Client: The target is a UPF0033 domain-containing protein from Ostreibacterium oceani: MPHAAETQTEPHCEPLCDGQATPFADETITEIVDARGLICPLPVLKTRLALSTMQSGQCVQVMATDATSQDDMPVFAELTGHTLRKKTTLHENGQAVFVYLFEAK

The starting nanobody, numbered sequentially along its chain, is: QVQLQESGGGLVQAGGSLRLSCAASGTTVSSNHWGWYRQAPGKQREWVAGILRGGIAEYADFVKGRFTISRDNAKNTVFLQMNSLKPEDTAVYYCNRLTATGKPSDDPWGKGTQVTVSS

Structure prediction before any mutation:
Amino acid sequence: MPHAAETQTEPHCEPLCDGQATPFADETITEIVDARGLICPLPVLKTRLALSTMQSGQCVQVMATDATSQDDMPVFAELTGHTLRKKTTLHENGQAVFVYLFEAK
Amino acid sequence: QVQLQESGGGLVQAGGSLRLSCAASGTTVSSNHWGWYRQAPGKQREWVAGILRGGIAEYADFVKGRFTISRDNAKNTVFLQMNSLKPEDTAVYYCNRLTATGKPSDDPWGKGTQVTVSS
């Protein structure tokens, strides 16, 4: 598939997607976990995997569409000691996307 | 009201195994987050393991690789499989339902189940 619209095609940002494409614009994000379309427990599992390879203080942005993630993510952070720094909800084509910013312990 | 009954403890030699059970009434195990805690004499109760409503398990560092938390939704029961037990694991073990923030709920604690590991 050609990359005809690559400048605005996805929220999968390297260090910063032009600084305005991410809901957490003032944060340094080391990794983005795209868990949209996945159902429990996969959003939490992918988050755990990403955090397990990070240095303390690094941040991961996680995107999920499964509403169950809203209950699981805060508890996951508390039990593991990772910090859920921010969360917000965006809408894409009428579907809620839950976005989480975790900081690695 | 929620009531919790822990069982499965006992005396075991170091290196042995035990499986603890937490039978819940007044709530549905599959609808909640759960934690196992332990308390040795003269010490504060400490978190050991948790299972999220979605099924993900998390463990305290001092038990990783040795303990496994699980649940049987049909029996409305949470389990803690404890392998490679050490004398330091000696304590009364309790389960509790976790709040939306991962803290123990205000539900009454059960009586706990004593685990004693001899060297």

Consultant: However plausible they seem, all the structures and binding effects here are computed, not measured.

Client: What happens with Ile56→Asn and Gly102→Pro in the binder?

Consultant: Ile56, in CDR2, rests against the target's Pro41, Val44 and Leu45, while Gly102, in CDR3, grazes its Val75, Glu78 and Leu79. Predicted binding is much weaker, with no reliable pose. Asparagine may be too polar for that patch, or proline may distort CDR3.

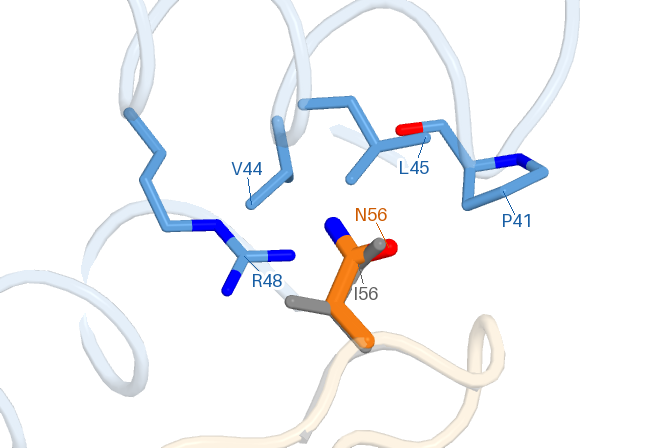
Ile56→Asn overlaid on the earlier pose near target Pro41, Val44, Leu45 and Arg48, with the old side chain gray, the new orange and the target blue. Only one of the repeated predictions is pictured each time, with dashes for its possible hydrogen bonds; the text counts only contacts that most of the models share.

Client: And Ile56→His alone?

Consultant: This replaces the same contacts with target Pro41, Val44 and Leu45. Predicted affinity increases greatly, making this the baseline. His56 keeps Val44 and Leu45, exchanging Pro41 for Arg48, and the binder's Glu58 now packs against Arg48 too. A flat, partly polar ring probably suits this boundary between hydrophobic and charged surface.

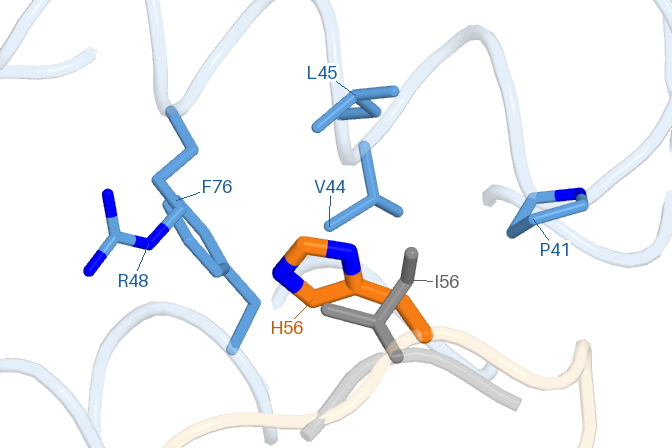
Ile56→His beside target Pro41, Val44, Leu45 and Arg48.

Client: How does Leu52→Ile fare?

Consultant: Leu52, in CDR2, nestles among the target's Val44, Asp72, Val75 and Phe76. The predicted loss is large. Ile52 misses Val44, binder Arg53 loses its backbone hydrogen bond to target Asp72, and binder Glu58 leaves target Phe76. Isoleucine is just as hydrophobic but branches nearer the backbone, so shape seems to matter.

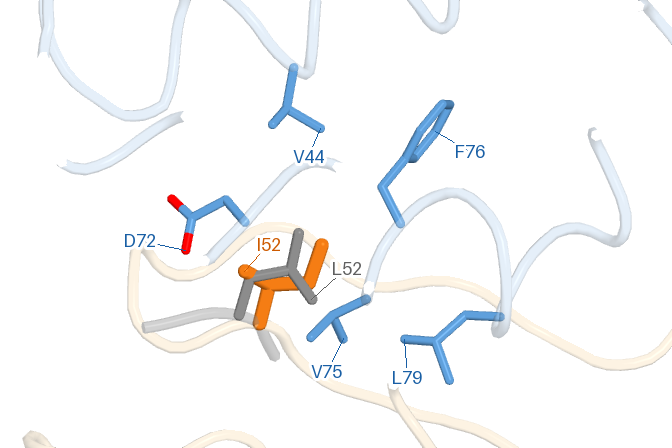
Leu52→Ile among target Val44, Asp72, Val75 and Phe76.

Client: What about Leu52→Phe with Glu58→Leu?

Consultant: Leu52 fills that same hollow. Glu58 forms a salt bridge with target Arg48 and lies against Phe76, Leu79 and Thr80. The modelled interface deteriorates sharply. Leu58 keeps the packing without the salt bridge, Phe52 loses Val44 and Phe76, and binder Arg53 and Gly54 lose their backbone bonds to target Asp72. New contacts, including binder His56 with target Cys40 and Pro41, don't compensate. Either change could be responsible.

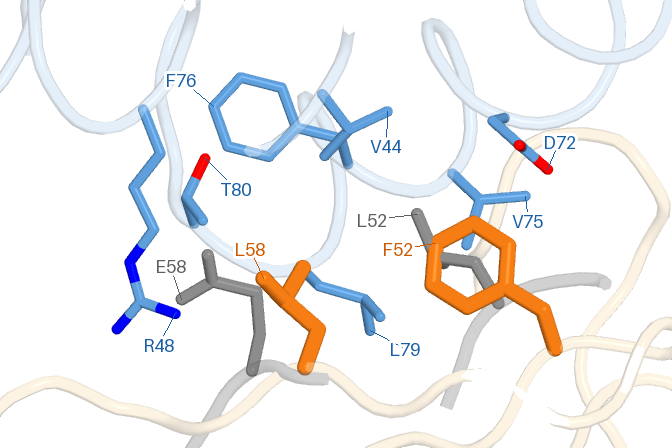
Leu52→Phe and Glu58→Leu near target Arg48, Val75, Phe76 and Leu79.

Client: Suppose Leu52→Ile comes with Leu98→Phe?

Consultant: Leu52 sits by target Val75 and Phe76, and Leu98, in CDR3, meets target Leu79. Predicted affinity decreases steeply, and no dependable pose emerges. Ile52 is already costly alone, so this says little about Phe98.

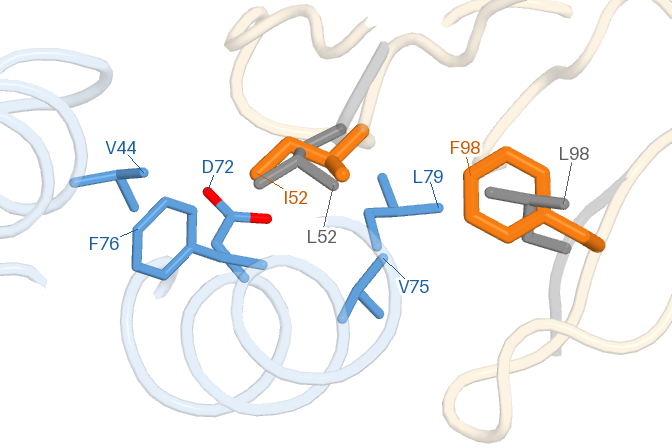
Leu52→Ile and Leu98→Phe near target Val75, Phe76 and Leu79.

Client: What do Gly50→Pro and Gly54→Arg do?

Consultant: Both are in CDR2, where Gly50 brushes target Leu79 and Gly54's backbone hydrogen-bonds to target Asp72. They bring a large predicted loss, leaving the binder's placement uncertain. Glycine allows backbone shapes that other residues resist, so either change might disturb the loop.

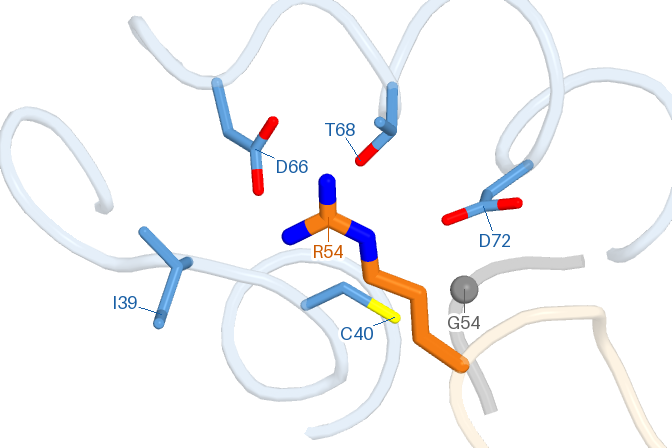
Gly54→Arg near target Cys40, Asp66, Thr68 and Asp72.

Client: How about Thr101→Trp?

Consultant: Thr101, in CDR3, has only glancing contact with target Glu78. Predicted binding is weaker. Despite its size, Trp101 merely skims Val75 and Glu78, so it apparently finds no pocket to bury its ring.

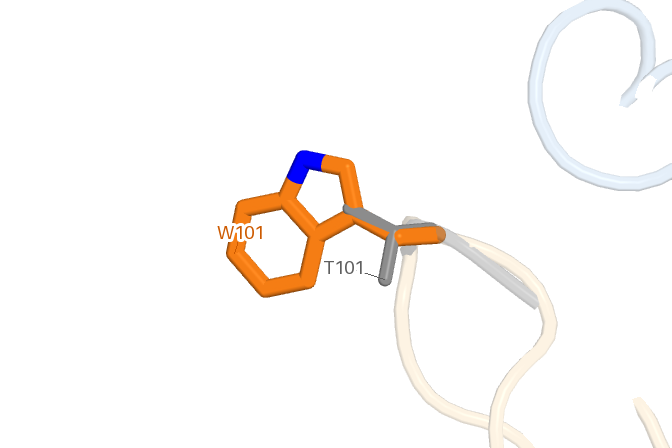
Thr101→Trp, with no target residue close enough to be drawn.

Client: And Leu52→Phe paired with Leu98→Lys?

Consultant: Leu52 touches target Val44, Asp72, Val75 and Phe76, while Leu98 covers target Leu79. Here the modelled interface deteriorates severely, with no trustworthy arrangement. Phenylalanine may crowd the hollow, and lysine puts a charge by a hydrophobic contact, but their effects can't be separated.

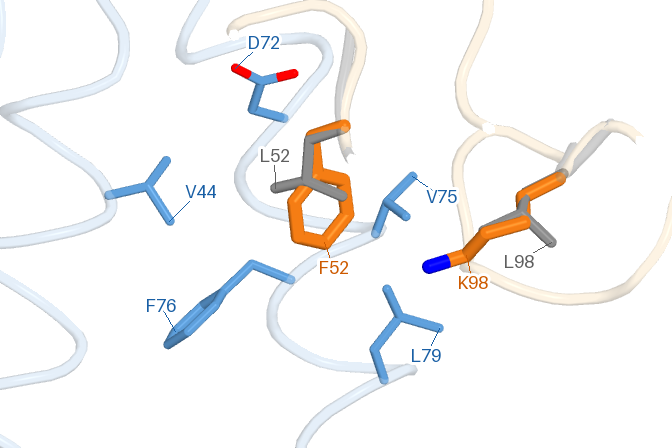
Leu52→Phe and Leu98→Lys overlaid on the earlier pose near target Val75, Phe76 and Leu79.

Client: What comes of Gly54→Leu with Thr101→Lys?

Consultant: Gly54 supplies a backbone bond to target Asp72, and Thr101 lies at the fringe by target Glu78. Predicted affinity falls a long way, without a convincing pose. Both replacements of Gly54 accompany large losses, which suggests a tight turn, though neither is isolated.

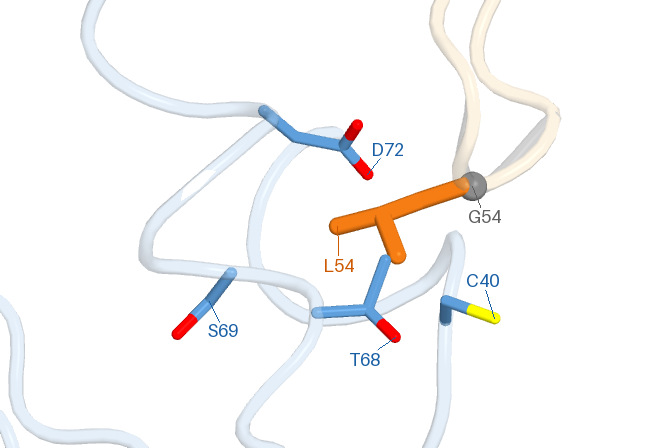
Gly54→Leu overlaid on the earlier pose near target Cys40, Thr68, Ser69 and Asp72.

Client: What about Arg53→Lys and His56→Tyr?

Consultant: Arg53 makes a salt bridge to target Asp71 and a backbone bond to Asp72. His56 leans on target Val44, Leu45 and Arg48. The result is a predicted loss. Lys53 keeps both bonds and adds packing on Thr68 and Asp71, and Tyr56 adds Phe76, but binder Glu58 stops packing against Arg48 and Phe76. The larger ring may displace it, although lysine could contribute.

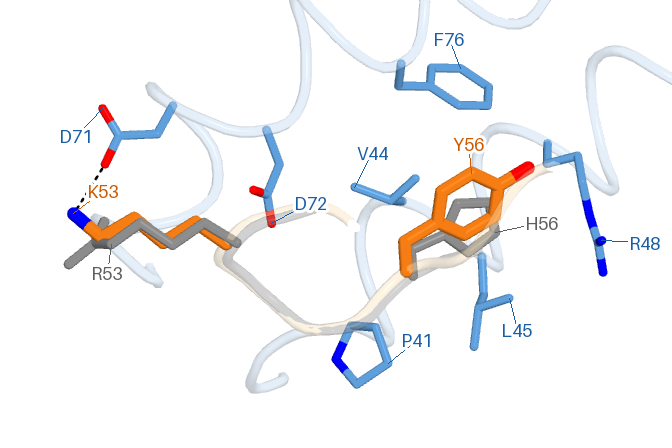
Arg53→Lys and His56→Tyr near target Arg48, Asp71, Asp72 and Phe76.

Client: What does Ala100→Ile do?

Consultant: Ala100, in CDR3, lightly touches target Pro74 and Val75. Predicted binding is far weaker, and the complex has no well-defined pose. Even beside hydrophobic residues, a branched side chain may lack room or alter the loop.

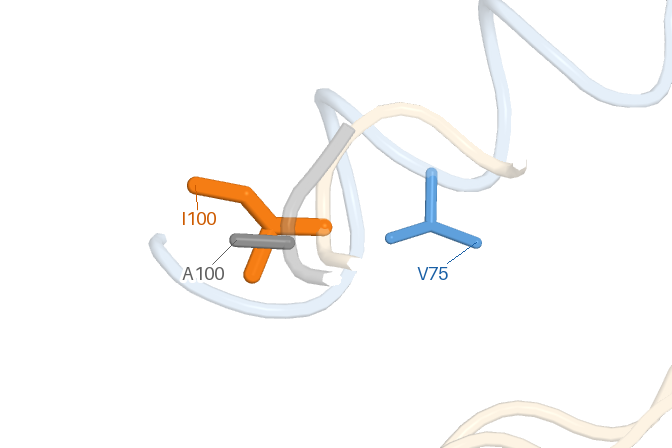
Ala100→Ile overlaid on the earlier pose beside target Val75.

Client: And His33→Tyr with Leu52→Arg?

Consultant: His33, in CDR1, hydrogen-bonds to the backbone of target Asp71 and packs against Asp71, Asp72 and Val75. Leu52 occupies the adjoining hollow. A heavy predicted loss follows, with no credible pose. Arginine would bring charge into a mostly hydrophobic site, and tyrosine may be too long for histidine's bond; either could explain it.

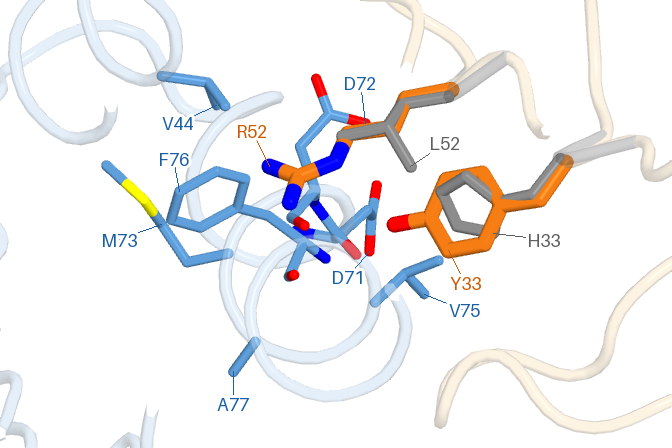
His33→Tyr and Leu52→Arg overlaid on the earlier pose near target Asp71, Asp72, Val75 and Phe76.

Client: How does His56→Leu compare?

Consultant: His56 contacts target Val44, Leu45 and Arg48. With leucine, predicted affinity decreases. Leu56 touches the same residues, and binder Ala57 gains a backbone bond to Arg48, but binder Glu58 no longer packs against that arginine. As with isoleucine, a purely hydrophobic side chain seems to support the Glu58 pairing less well.

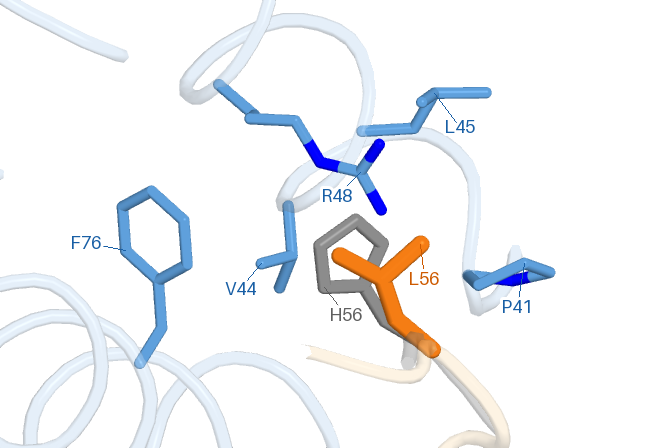
His56→Leu beside target Val44, Leu45 and Arg48.

Client: What if Pro104→Gly accompanies His56→Leu?

Consultant: His56 has those same partners, while Pro104, in CDR3, has no consistent contact with the target. The modelled interface deteriorates greatly, and the pose becomes unreliable. Since Leu56 alone costs less, Pro104 may help by stiffening the loop.

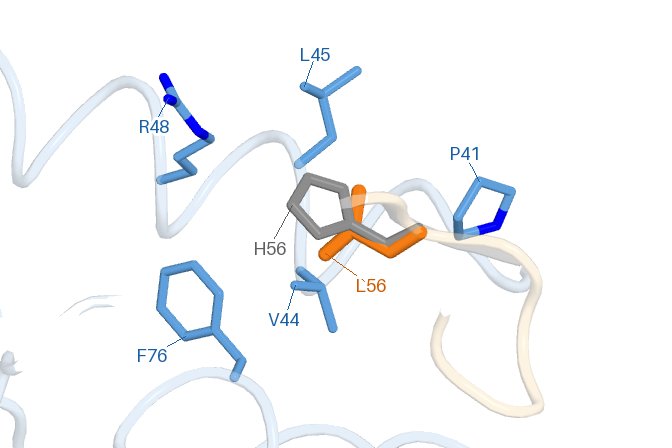
His56→Leu overlaid on the earlier pose near target Val44, Leu45 and Arg48.

Client: What about Leu52→Trp?

Consultant: Leu52 is enclosed by target Val44, Asp72, Val75 and Phe76. Predicted binding is much weaker, with no settled pose. Tryptophan is probably too bulky for a site where even isoleucine fits poorly.

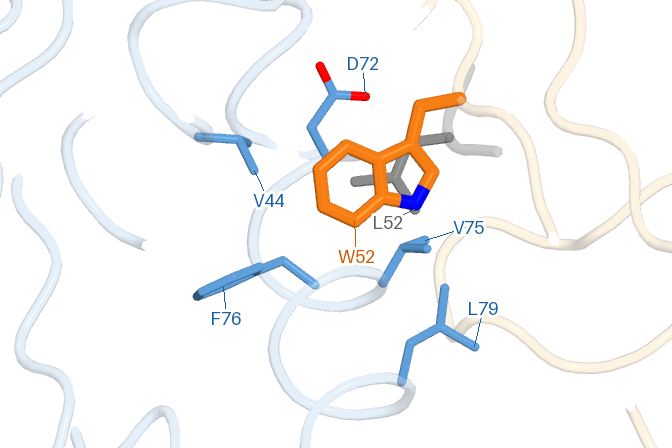
Leu52→Trp among target Val44, Asp72, Val75 and Phe76.

Client: And Gly55→Ala with Thr101→Asn?

Consultant: Gly55, in CDR2, just reaches target Pro41, and Thr101 just reaches target Glu78. This is a predicted gain, and the candidate becomes the baseline. Ala55 and Asn101 keep the same faint contacts, so these don't explain it. The loops may be steadier, but neither change can be credited individually.

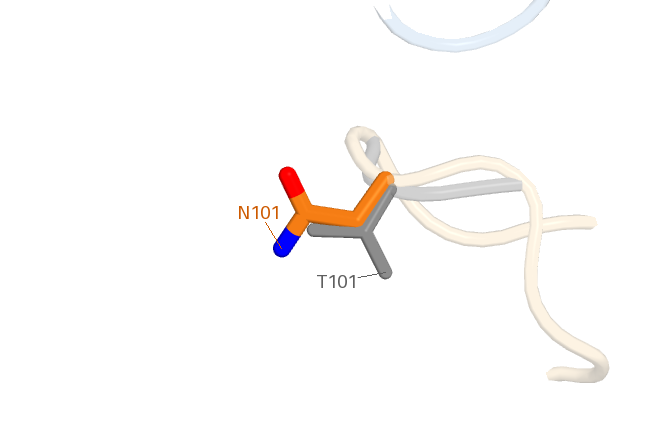
Thr101→Asn, with no target residue near enough to be drawn.

Client: How do His33→Val and His56→Phe fare?

Consultant: His33 bonds to the backbone of target Asp71 and packs against Asp71 and Val75. His56 lies on target Val44, Leu45 and Arg48. Predicted affinity decreases sharply, with no dependable pose. Valine cannot make that hydrogen bond, and phenylalanine lacks histidine's polar nitrogens, so both may contribute.

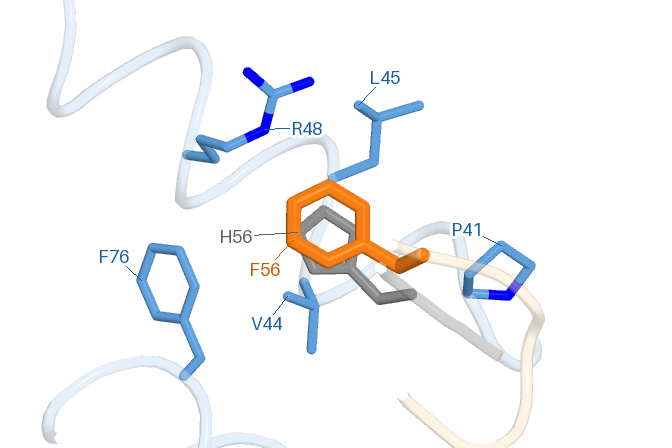
His56→Phe near target Val44, Leu45, Arg48 and Phe76.

Client: What happens with Gly102→Asp?

Consultant: Gly102 passes close to target Val75, Glu78 and Leu79. The predicted loss is large, and the binder's position is unresolved. Glu78 may repel aspartate. Since the candidate with proline here also suffers, the loop may simply need glycine's small size or flexibility.

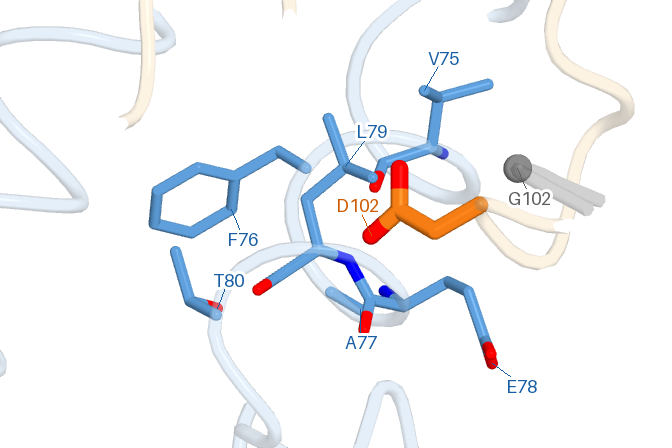
Gly102→Asp overlaid on the earlier pose near target Val75, Glu78 and Leu79.

Client: And Gly50→Thr with Lys103→His?

Consultant: Gly50 grazes target Leu79, while Lys103, in CDR3, packs against target Glu78 and forms a salt bridge with it. The modelled interface deteriorates badly. Neither new residue keeps a lasting target contact, and binder Glu58 and Leu98 both lose Leu79. Shorter, mostly uncharged histidine is a poor partner for Glu78, and threonine may crowd Leu79; their shares are unknown.

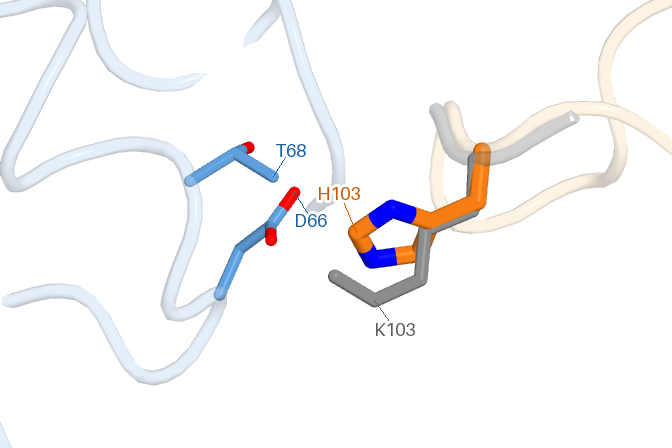
Lys103→His, with the old binder overlaid on the new pose, near target Asp66 and Thr68.

Client: Which design comes out best overall?

Consultant: The one carrying Ile56→His, Gly55→Ala and Thr101→Asn. Its predicted binding is far stronger than the start's, and its interface is modelled with confidence: QVQLQESGGGLVQAGGSLRLSCAASGTTVSSNHWGWYRQAPGKQREWVAGILRGAHAEYADFVKGRFTISRDNAKNTVFLQMNSLKPEDTAVYYCNRLTANGKPSDDPWGKGTQVTVSS

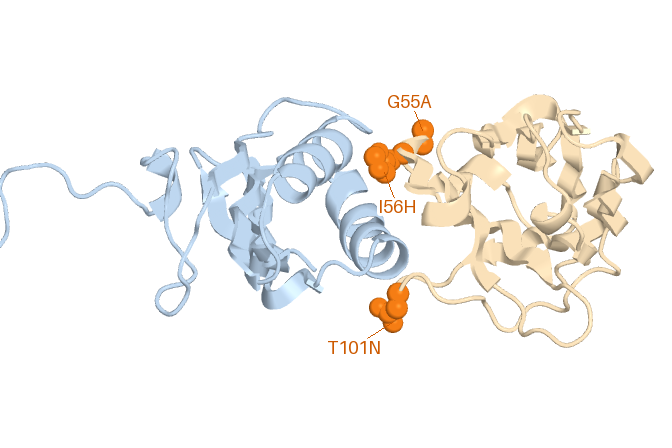
The whole final complex, with the target pale blue, the binder pale orange and side chains that differ from the start as orange spheres.

Client: So what does this target want from a binder?

Consultant: The predictions favor closely fitted side chains on its hydrophobic helical surface, with complementary charges around it. In the binder, that means Leu52 against target Val75 and Phe76, framework Trp47 and Leu98 against target Leu79, and His56 where target Val44 and Leu45 meet Arg48. The single changes support Leu52 and His56 most directly.

The salt bridges pair binder Arg53, Glu58 and Lys103 with target Asp71, Arg48 and Glu78, respectively. Binder His33 bonds to the target's Asp71 backbone, and the backbones of Arg53 and Gly54 bond to its Asp72. These look worth keeping, though none is changed in isolation.

The predictions favor small residues at binder positions 100 and 102, and more tentatively glycine at 50 and 54 and proline at 104, along with the Ala55 and Asn101 pair. They disfavor reshaping or enlarging Leu52, purely hydrophobic residues at 56, a bulky ring at 101 and an acid at 102, beside the target's Glu78.